Engineer: This site poses a problem of two chemistries side by side. A nonpolar strip of leucine, methionine, valine and tyrosine has to be covered, yet arginines and amide side chains border it, and they lose water if the binder gives them nothing in return. The target is a DUF1311 domain-containing protein from Salipiger sp. IMCC34102, perhaps one domain of it, and the binder is a nanobody. Both are numbered sequentially along the chain shown.

Target sequence: MVTSAAAQEVACSDPQTQTDMNICAAEAAARADDLLNAEWRVTQSFAKARGLGEVLLEAQRAWLGFRDAQCAAEAARYDGGSLQPLVHANCIERLTLRRTDDLRQFREP
Starting nanobody: QVQLQESGGGLVQAGGSLRLSCVASGRSVSGDLMVWFRQAPGKERKFVAAIWQGVPYYAESVKGRFTISRDNAKNTVHLQMNSLKPEDTAVYYCHSLNLRTNEEYWGKGTQVTVSS

In silico complex, binder last:
Amino acid sequence: MVTSAAAQEVACSDPQTQTDMNICAAEAAARADDLLNAEWRVTQSFAKARGLGEVLLEAQRAWLGFRDAQCAAEAARYDGGSLQPLVHANCIERLTLRRTDDLRQFREP
Amino acid sequence: QVQLQESGGGLVQAGGSLRLSCVASGRSVSGDLMVWFRQAPGKERKFVAAIWQGVPYYAESVKGRFTISRDNAKNTVHLQMNSLKPEDTAVYYCHSLNLRTNEEYWGKGTQVTVSS
């Protein structure tokens, strides 16, 4: 039952060092990315069946570029410290969860 | 919305200490990333220190001299500044950021002047 996620949960539920906080934020971003990838597979199949595969792929690639640029910009506001990885990871998680919802809505009118 | 009010600035000699406070009103900021920035005349605003879920972050130039802390009961963040140097002279701004929503607020700033 206990997995790497459970060990991560324990570390992230207790008071933590700067390093631990950054690790927890990175893991949350990774989980958001996993959710996006799972949704992408379903929504891409939906789109391909309707002749929309190429158009949606173009949108997804553009969105990935946007995500990376936006989160770099948000993190750069905190230049000069180790806070940048925290802000960057939280931005990645936030935008990725939002995109996952948008993809789900694409196949649910 | 949220208003942030800084206090505790002033004139101090090199080697001295000051304690800045930032009081938030409008809502609790206990769930926010709370940050101190500073801006010297003619320079860009620079990150100084932040506190997230009780864990502090510091710019290299202030590590070991500055301590950030949070009092959630008073909706207040403090910056204890020790061993002050003339290069610490700046307007110090309090900043809040909700990492989930990207909602942010800025205070009006408080002047810190360190003479040699």

How does the starting design meet the site?

Analyst: In the model, binder Leu33, Val35, Phe37 and Phe47 cover target Tyr78 and Leu83. From CDR2, Trp52 and Tyr57 reach target Leu86, and Val55 sits near Met21. In CDR3, Leu99 meets Asn90, while Glu104 forms a salt bridge with Arg77. None of this is measured: the structures are modelled, and each effect comes from comparing how a structure prediction model scores the interfaces of two designs. A replacement is carried forward only if it is predicted to stabilize the complex relative to the best design so far.

Engineer: The first trial is p.Pro56Tyr + p.Tyr57Ile, in CDR2. Pro56 makes a backbone hydrogen bond to target Gln18. Tyr57 lies against Gln18, Ser82, Leu83 and Leu86 and hydrogen-bonds to Asn22. What happens?

Analyst: The pair is predicted to destabilize the complex. The model finds no dependable pose, so new contacts can't be read. Isoleucine is nonpolar but has no hydroxyl for Asn22, which may contribute; the two replacements can't be separated.

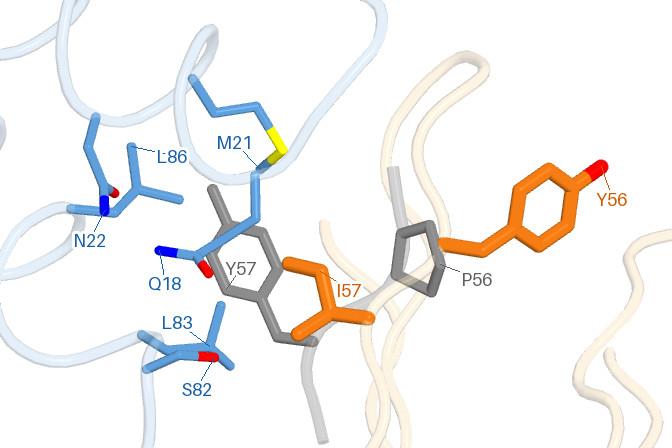
Close-up of p.Pro56Tyr + p.Tyr57Ile, with the old side chains gray, the new ones orange, and target residues including Gln18, Asn22 and Leu86 blue. In every panel, a dashed line is a polar contact in that particular model; the text counts only contacts that most of the models share.

Engineer: Next is p.Val55Phe + p.Asn102Tyr. Val55 touches target Gln16, Thr17, Gln18 and Met21; Asn102, in CDR3, hydrogen-bonds to Glu74 and lies against Arg94. Does the larger pair change the prediction?

Analyst: It is predicted to leave stability about unchanged, so neither is kept. Phe55 trades Gln18 for Pro15, and Tyr102 gains a hydrogen bond to Arg77 while still touching Glu74 and Arg94. Elsewhere, Leu33 loses Leu83 and His95 loses Tyr78. Those losses may offset the gains.

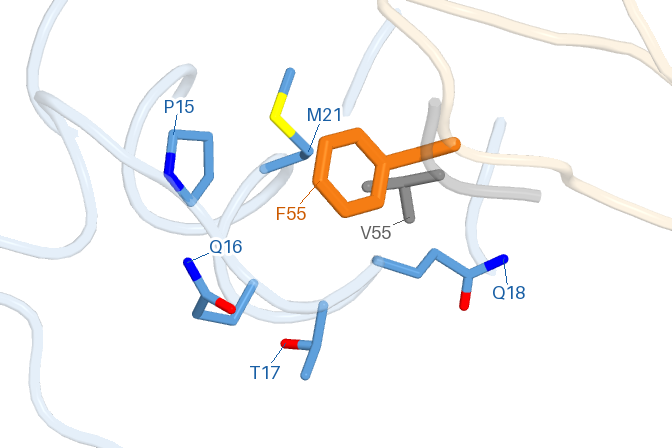
Close-up of p.Val55Phe beside target Pro15, Gln16, Thr17, Gln18 and Met21.

Engineer: Now p.Val55Asn + p.Thr101Leu. Val55 has the same neighbors as before, and Thr101 only grazes target Arg94. One side chain becomes polar, the other nonpolar. What is predicted?

Analyst: This trial is predicted to destabilize the complex, with no reliable placement for either new residue. Asparagine offers less nonpolar surface to Met21 than valine does, a plausible factor, though Leu101 may share the blame.

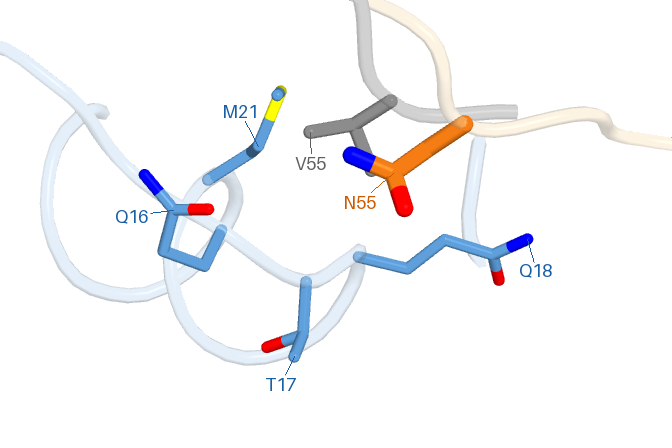
Close-up of p.Val55Asn beside target Gln16, Thr17, Gln18 and Met21.

Engineer: Consider p.Tyr57Gln + p.Asn102Gln. Tyr57 spans Gln18, Ser82, Leu83 and Leu86 and bonds to Asn22; Asn102 bonds to Glu74 and rests on Arg94. How does glutamine at both positions fare?

Analyst: It is predicted to destabilize the complex strongly, and the modelled interface is too uncertain to describe. Glutamine lacks the aromatic ring that tyrosine lays over the leucines, which may matter, but this trial doesn't isolate position 57.

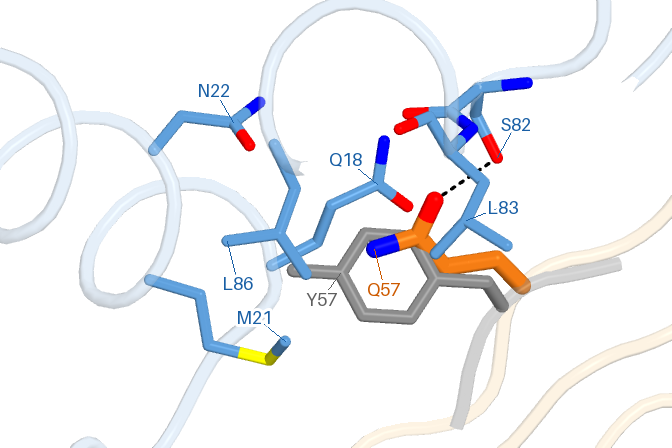
Close-up of p.Tyr57Gln, with target Gln18, Asn22, Ser82, Leu83 and Leu86 among the residues drawn.

Engineer: Then take position 57 alone: p.Tyr57Gly. The old tyrosine contacts are those just described. What does removing the side chain do?

Analyst: By itself, the replacement is predicted to destabilize the complex by a large margin. Again no trustworthy pose emerges. Glycine has no side chain to cover Leu83 and Leu86 or to bond to Asn22, so the loss of tyrosine's contacts is the likely reason.

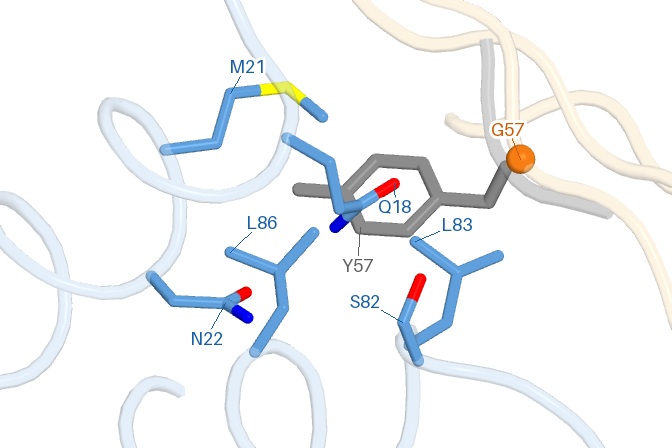
Close-up of p.Tyr57Gly, with target Gln18, Asn22, Ser82, Leu83 and Leu86 among the residues drawn.

Engineer: Glycine again, now in CDR3: p.Asn102Gly. Asn102 still has its hydrogen bond to Glu74 and its contact with Arg94. What follows?

Analyst: This one is predicted to stabilize the complex, and Gly102 is carried forward. It merely brushes Arg94. Meanwhile Leu99 gains contact with Leu86 and Tyr57 loses it. The contacts don't clearly explain the gain; one possibility is that the smaller residue lets CDR3 settle better.

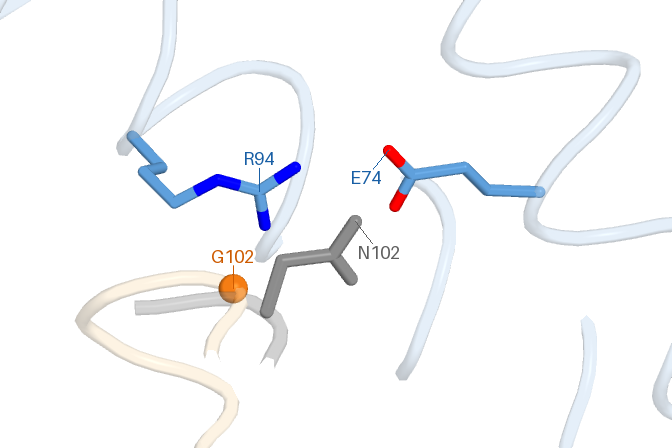
Close-up of p.Asn102Gly beside target Glu74 and Arg94.

Engineer: With Gly102 in place, the trial is p.Leu33Ile in CDR1. Leu33 lies against target Leu83. Does swapping one nonpolar side chain for its isomer matter?

Analyst: It matters greatly: the replacement is predicted to destabilize the complex by a wide margin, and the pose can't be trusted. Size and polarity hardly change, so side-chain shape is the remaining suspect, but no contacts are available to confirm that.

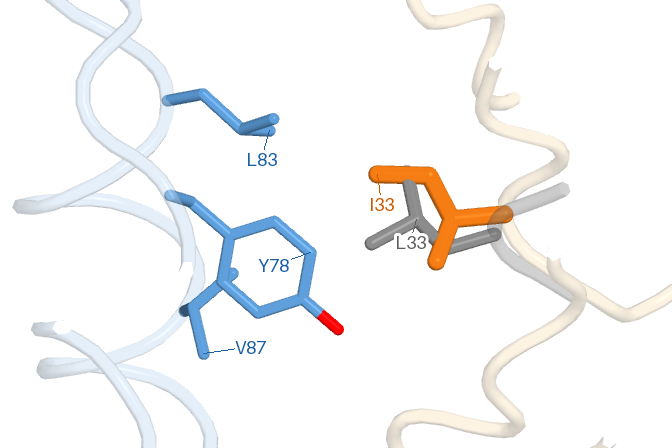
Close-up of p.Leu33Ile beside target Tyr78, Leu83 and Val87.

Engineer: Back to CDR2 with p.Trp52Tyr. Trp52 touches target Met21 and Leu86. What does the smaller aromatic residue do?

Analyst: The complex is predicted to be stabilized, so Tyr52 joins Gly102 in the best design so far. It touches the same two residues, Met21 and Leu86. The contact list therefore doesn't explain the improvement, though a smaller ring may fit more easily.

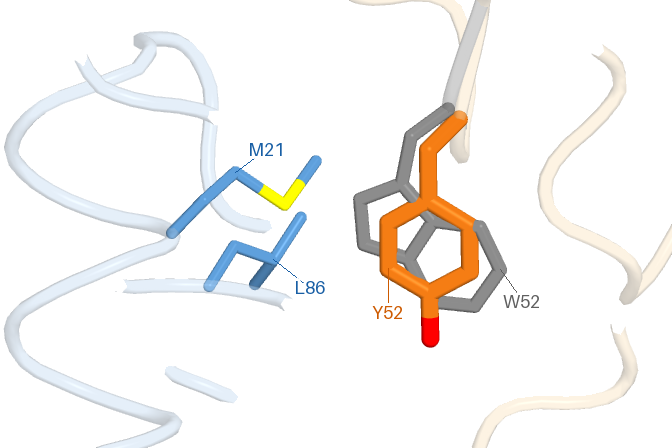
Close-up of p.Trp52Tyr beside target Met21 and Leu86.

Engineer: Position 102 returns with p.Gly102Glu. The glycine only skims Arg94, but Glu74 is nearby too. Which neighbor dominates?

Analyst: The replacement is predicted to destabilize the complex. Glu102 does form a salt bridge with Arg94, but it also sits close to Glu74, a like charge. That repulsion may cancel the benefit. His95 also loses its contacts with Tyr78, while Val55 gains Thr17.

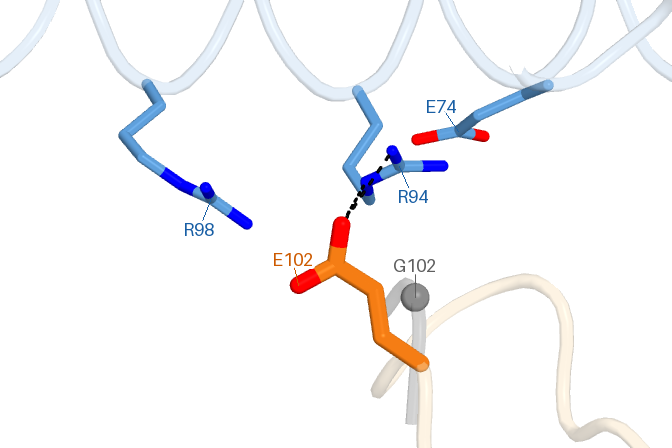
Close-up of p.Gly102Glu beside target Glu74, Arg94 and Arg98.

Engineer: What about a charge in CDR2, with p.Tyr52Glu? Tyr52 touches Met21 and Leu86.

Analyst: A strong destabilization of the complex is predicted. The binder takes up a different pose, in which Glu52 hydrogen-bonds to target Thr19 and no longer touches Met21 or Leu86. A charged side chain is poorly suited to those nonpolar neighbors, which probably explains the shift.

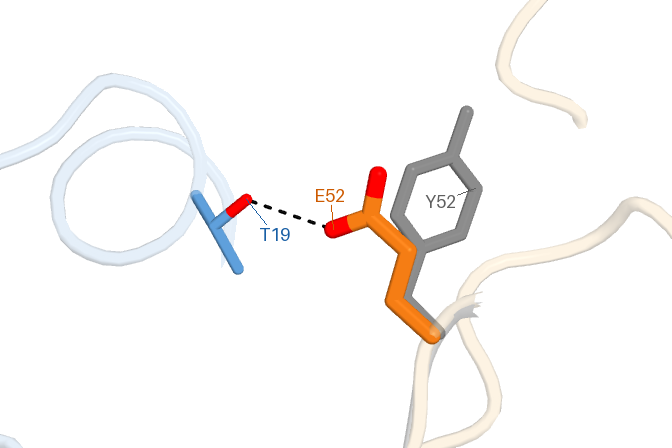
Close-up of p.Tyr52Glu near target Thr19, with the old binder laid onto the new pose.

Engineer: The next trial is p.Leu99His + p.Thr101Val. Leu99 now contacts target Leu86, Val87 and Asn90 and makes a backbone hydrogen bond to Arg94; Thr101 grazes Arg94 and Arg98. What is the verdict?

Analyst: Together they are predicted to destabilize the complex severely. His99 keeps Asn90 and the backbone bond to Arg94 but loses Leu86 and Val87. Val101 gains a backbone bond to Arg98, and His95 loses Tyr78. Histidine's greater polarity may suit the nonpolar pair poorly, but Val101 can't be excluded as a cause.

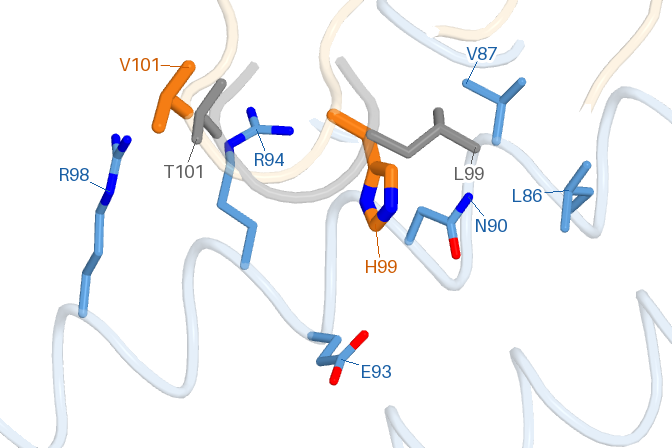
Close-up of p.Leu99His + p.Thr101Val, with target Leu86, Val87, Asn90, Arg94 and Arg98 among the residues drawn.

Engineer: Now p.Gln53Trp, in CDR2. Gln53 touches target Met21. Does a large aromatic residue alter the prediction?

Analyst: Stability is predicted to be about the same, and Gln53 stays. Trp53 still touches Met21 and reaches no new residue, so its extra size seems to bring little.

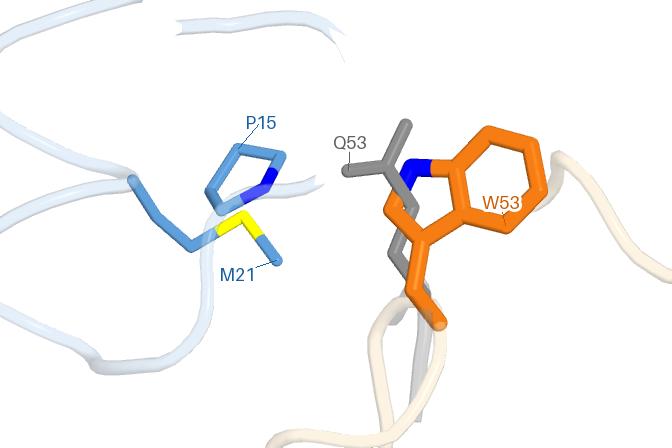
Close-up of p.Gln53Trp beside target Pro15 and Met21.

Engineer: Consider p.Gly54Ser + p.Leu99Phe. Gly54 has no steady target contact. Leu99 touches Leu86, Val87 and Asn90, with its backbone bond to Arg94. What do the two do together?

Analyst: The pair is predicted to stabilize the complex, and both replacements are carried forward. Phe99 keeps every one of leucine's contacts, and Ser54 lightly meets Pro15 and Gln16. Val55 gains Gln16 and Thr17, and Tyr57 regains its bond to Asn22, although His95 loses Tyr78. Phenylalanine's larger nonpolar surface may help, but the credit can't be divided.

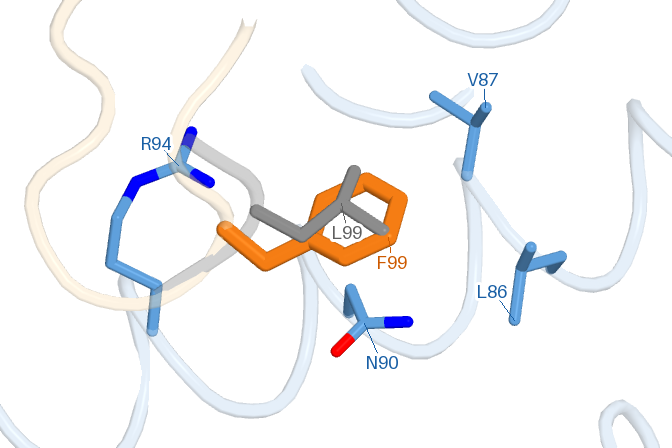
Close-up of p.Leu99Phe beside target Leu86, Val87, Asn90 and Arg94.

Engineer: Next, p.Tyr52Leu + p.Tyr57Gln. Tyr52 touches Met21 and Leu86; Tyr57 covers Gln18, Ser82, Leu83 and Leu86 and bonds to Asn22. What happens without either ring?

Analyst: The complex is predicted to be far less stable. Leu52 keeps only Met21. Gln57 gains hydrogen bonds to Ser82 and the backbone of Leu83, but loses Leu86 and Asn22. Pro56 also loses its backbone bond to Gln18. Lost coverage of Leu86 may outweigh the new polar contacts, with the two replacements sharing responsibility.

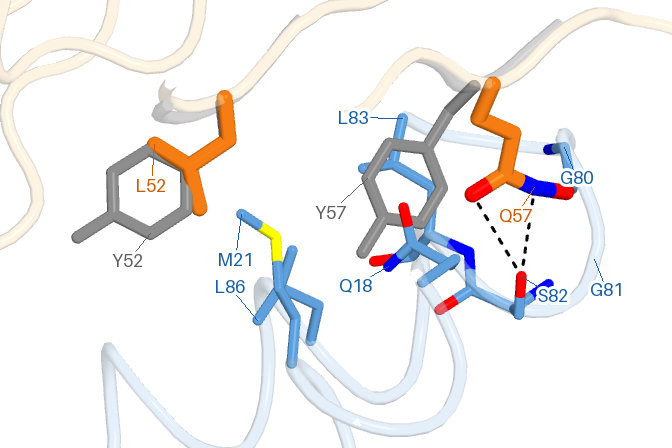
Close-up of p.Tyr52Leu + p.Tyr57Gln, with target Met21, Ser82, Leu83 and Leu86 among the residues drawn.

Engineer: Take position 99 alone: p.Phe99Asp. Phe99 touches Leu86, Val87 and Asn90 and has the backbone bond to Arg94. How does aspartate do?

Analyst: It is predicted to destabilize the complex. Asp99 retains only Asn90, losing both nonpolar neighbors and the backbone bond. A small, charged side chain is a poor partner for Leu86 and Val87, the likeliest reason here.

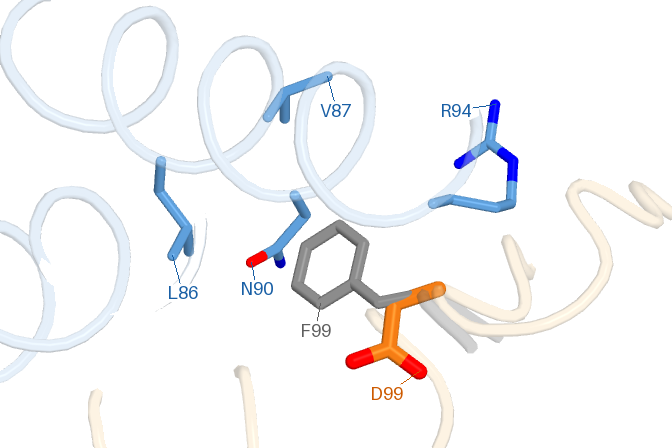
Close-up of p.Phe99Asp beside target Leu86, Val87, Asn90 and Arg94.

Engineer: Now p.Pro56Tyr + p.Tyr57Asn. Pro56 has its backbone bond to Gln18, and Tyr57 its contacts with Gln18, Ser82, Leu83, Leu86 and Asn22. What is predicted?

Analyst: Another large destabilization of the complex is predicted. Tyr56 finds no steady partner, and Asn57 keeps only a hydrogen bond to Ser82. Tyr52 loses Leu86 as well. Asparagine is too small and polar to replace tyrosine's coverage, it seems, though Tyr56 may contribute.

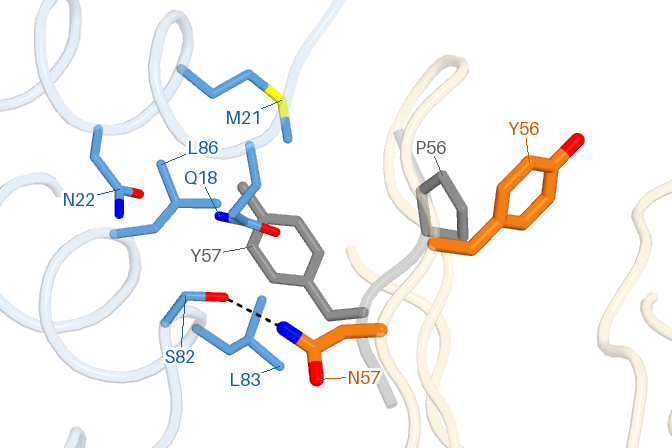
Close-up of p.Pro56Tyr + p.Tyr57Asn, with target Gln18, Asn22, Ser82, Leu83 and Leu86 among the residues drawn.

Engineer: The next pair is p.Tyr57Phe + p.Leu97Trp. Tyr57 has the same contacts, and Leu97 only brushes Tyr78. Here the ring at 57 stays but its hydroxyl goes. What results?

Analyst: The pair is predicted to destabilize the complex greatly. Phe57 keeps tyrosine's nonpolar contacts and adds Met21, but can't bond to Asn22. Trp97 reaches Glu74, Tyr78 and Val87, while Phe99 loses its backbone bond to Arg94. The missing hydroxyl and the bulky tryptophan are both suspects.

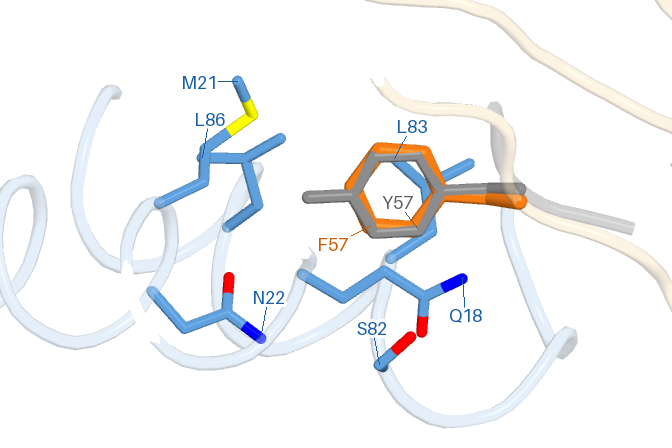
Close-up of p.Tyr57Phe, with target Gln18, Met21, Asn22, Leu83 and Leu86 among the residues drawn.

Engineer: And p.Gln53Arg + p.Pro56Thr? Gln53 touches Met21, and Pro56 has its backbone bond to Gln18.

Analyst: No real change in stability is predicted, so neither is kept. Arg53 forms a salt bridge with Asp14 and bonds to the backbone of Ser13; Thr56 keeps the backbone bond to Gln18. But Tyr52 loses Leu86 and Tyr57 loses Asn22, which may offset the new charge pairing.

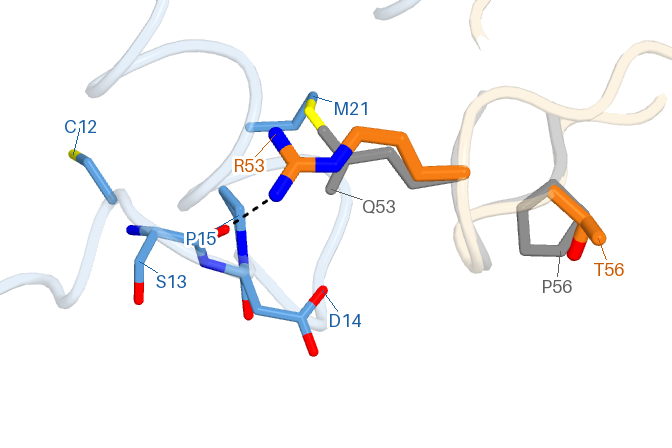
Close-up of p.Gln53Arg + p.Pro56Thr, with target Ser13, Asp14, Pro15 and Met21 among the residues drawn.

Engineer: Which design is the overall best, then?

Analyst: The one carrying p.Trp52Tyr + p.Gly54Ser + p.Leu99Phe + p.Asn102Gly. It is predicted to be far more stable in complex than the start, with a confidently modelled interface.

Final design: QVQLQESGGGLVQAGGSLRLSCVASGRSVSGDLMVWFRQAPGKERKFVAAIYQSVPYYAESVKGRFTISRDNAKNTVHLQMNSLKPEDTAVYYCHSLNFRTGEEYWGKGTQVTVSS

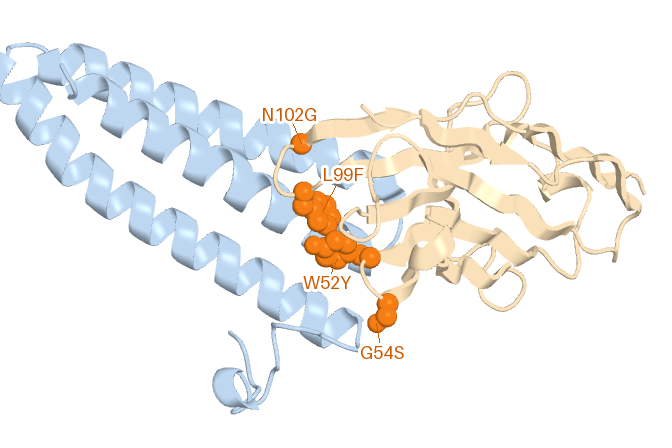
The whole final complex, with the target pale blue, the binder pale orange, and the side chains that differ from the start shown as orange spheres.

Engineer: What does this target want from a binder?

Analyst: The predictions favor tyrosine at 57, covering Leu83 and Leu86 while bonding to Asn22. Every replacement there fares worse, though only glycine was tried alone. At 52 they favor an aromatic residue, tyrosine over tryptophan, against Met21 and Leu86; glutamate is strongly disfavored. Position 33 wants leucine, not isoleucine.

Position 99 needs a nonpolar side chain for Leu86 and Val87. Aspartate does poorly alone, histidine poorly in a pair, and phenylalanine's edge over leucine remains unproven because Ser54 came with it. Position 102 favors glycine over asparagine or glutamate, for reasons the contacts leave open. Position 55 seems to suit a nonpolar residue near Met21, though it was tested only in pairs.

Position 53 is tolerant, and 56 accepts threonine in a pair that keeps the backbone bond to Gln18. Glu104, paired with Arg77, was never varied, so its worth is untested. Above all, avoid putting charge against the nonpolar strip, and don't count on a new salt bridge or hydrogen bond to repay lost coverage.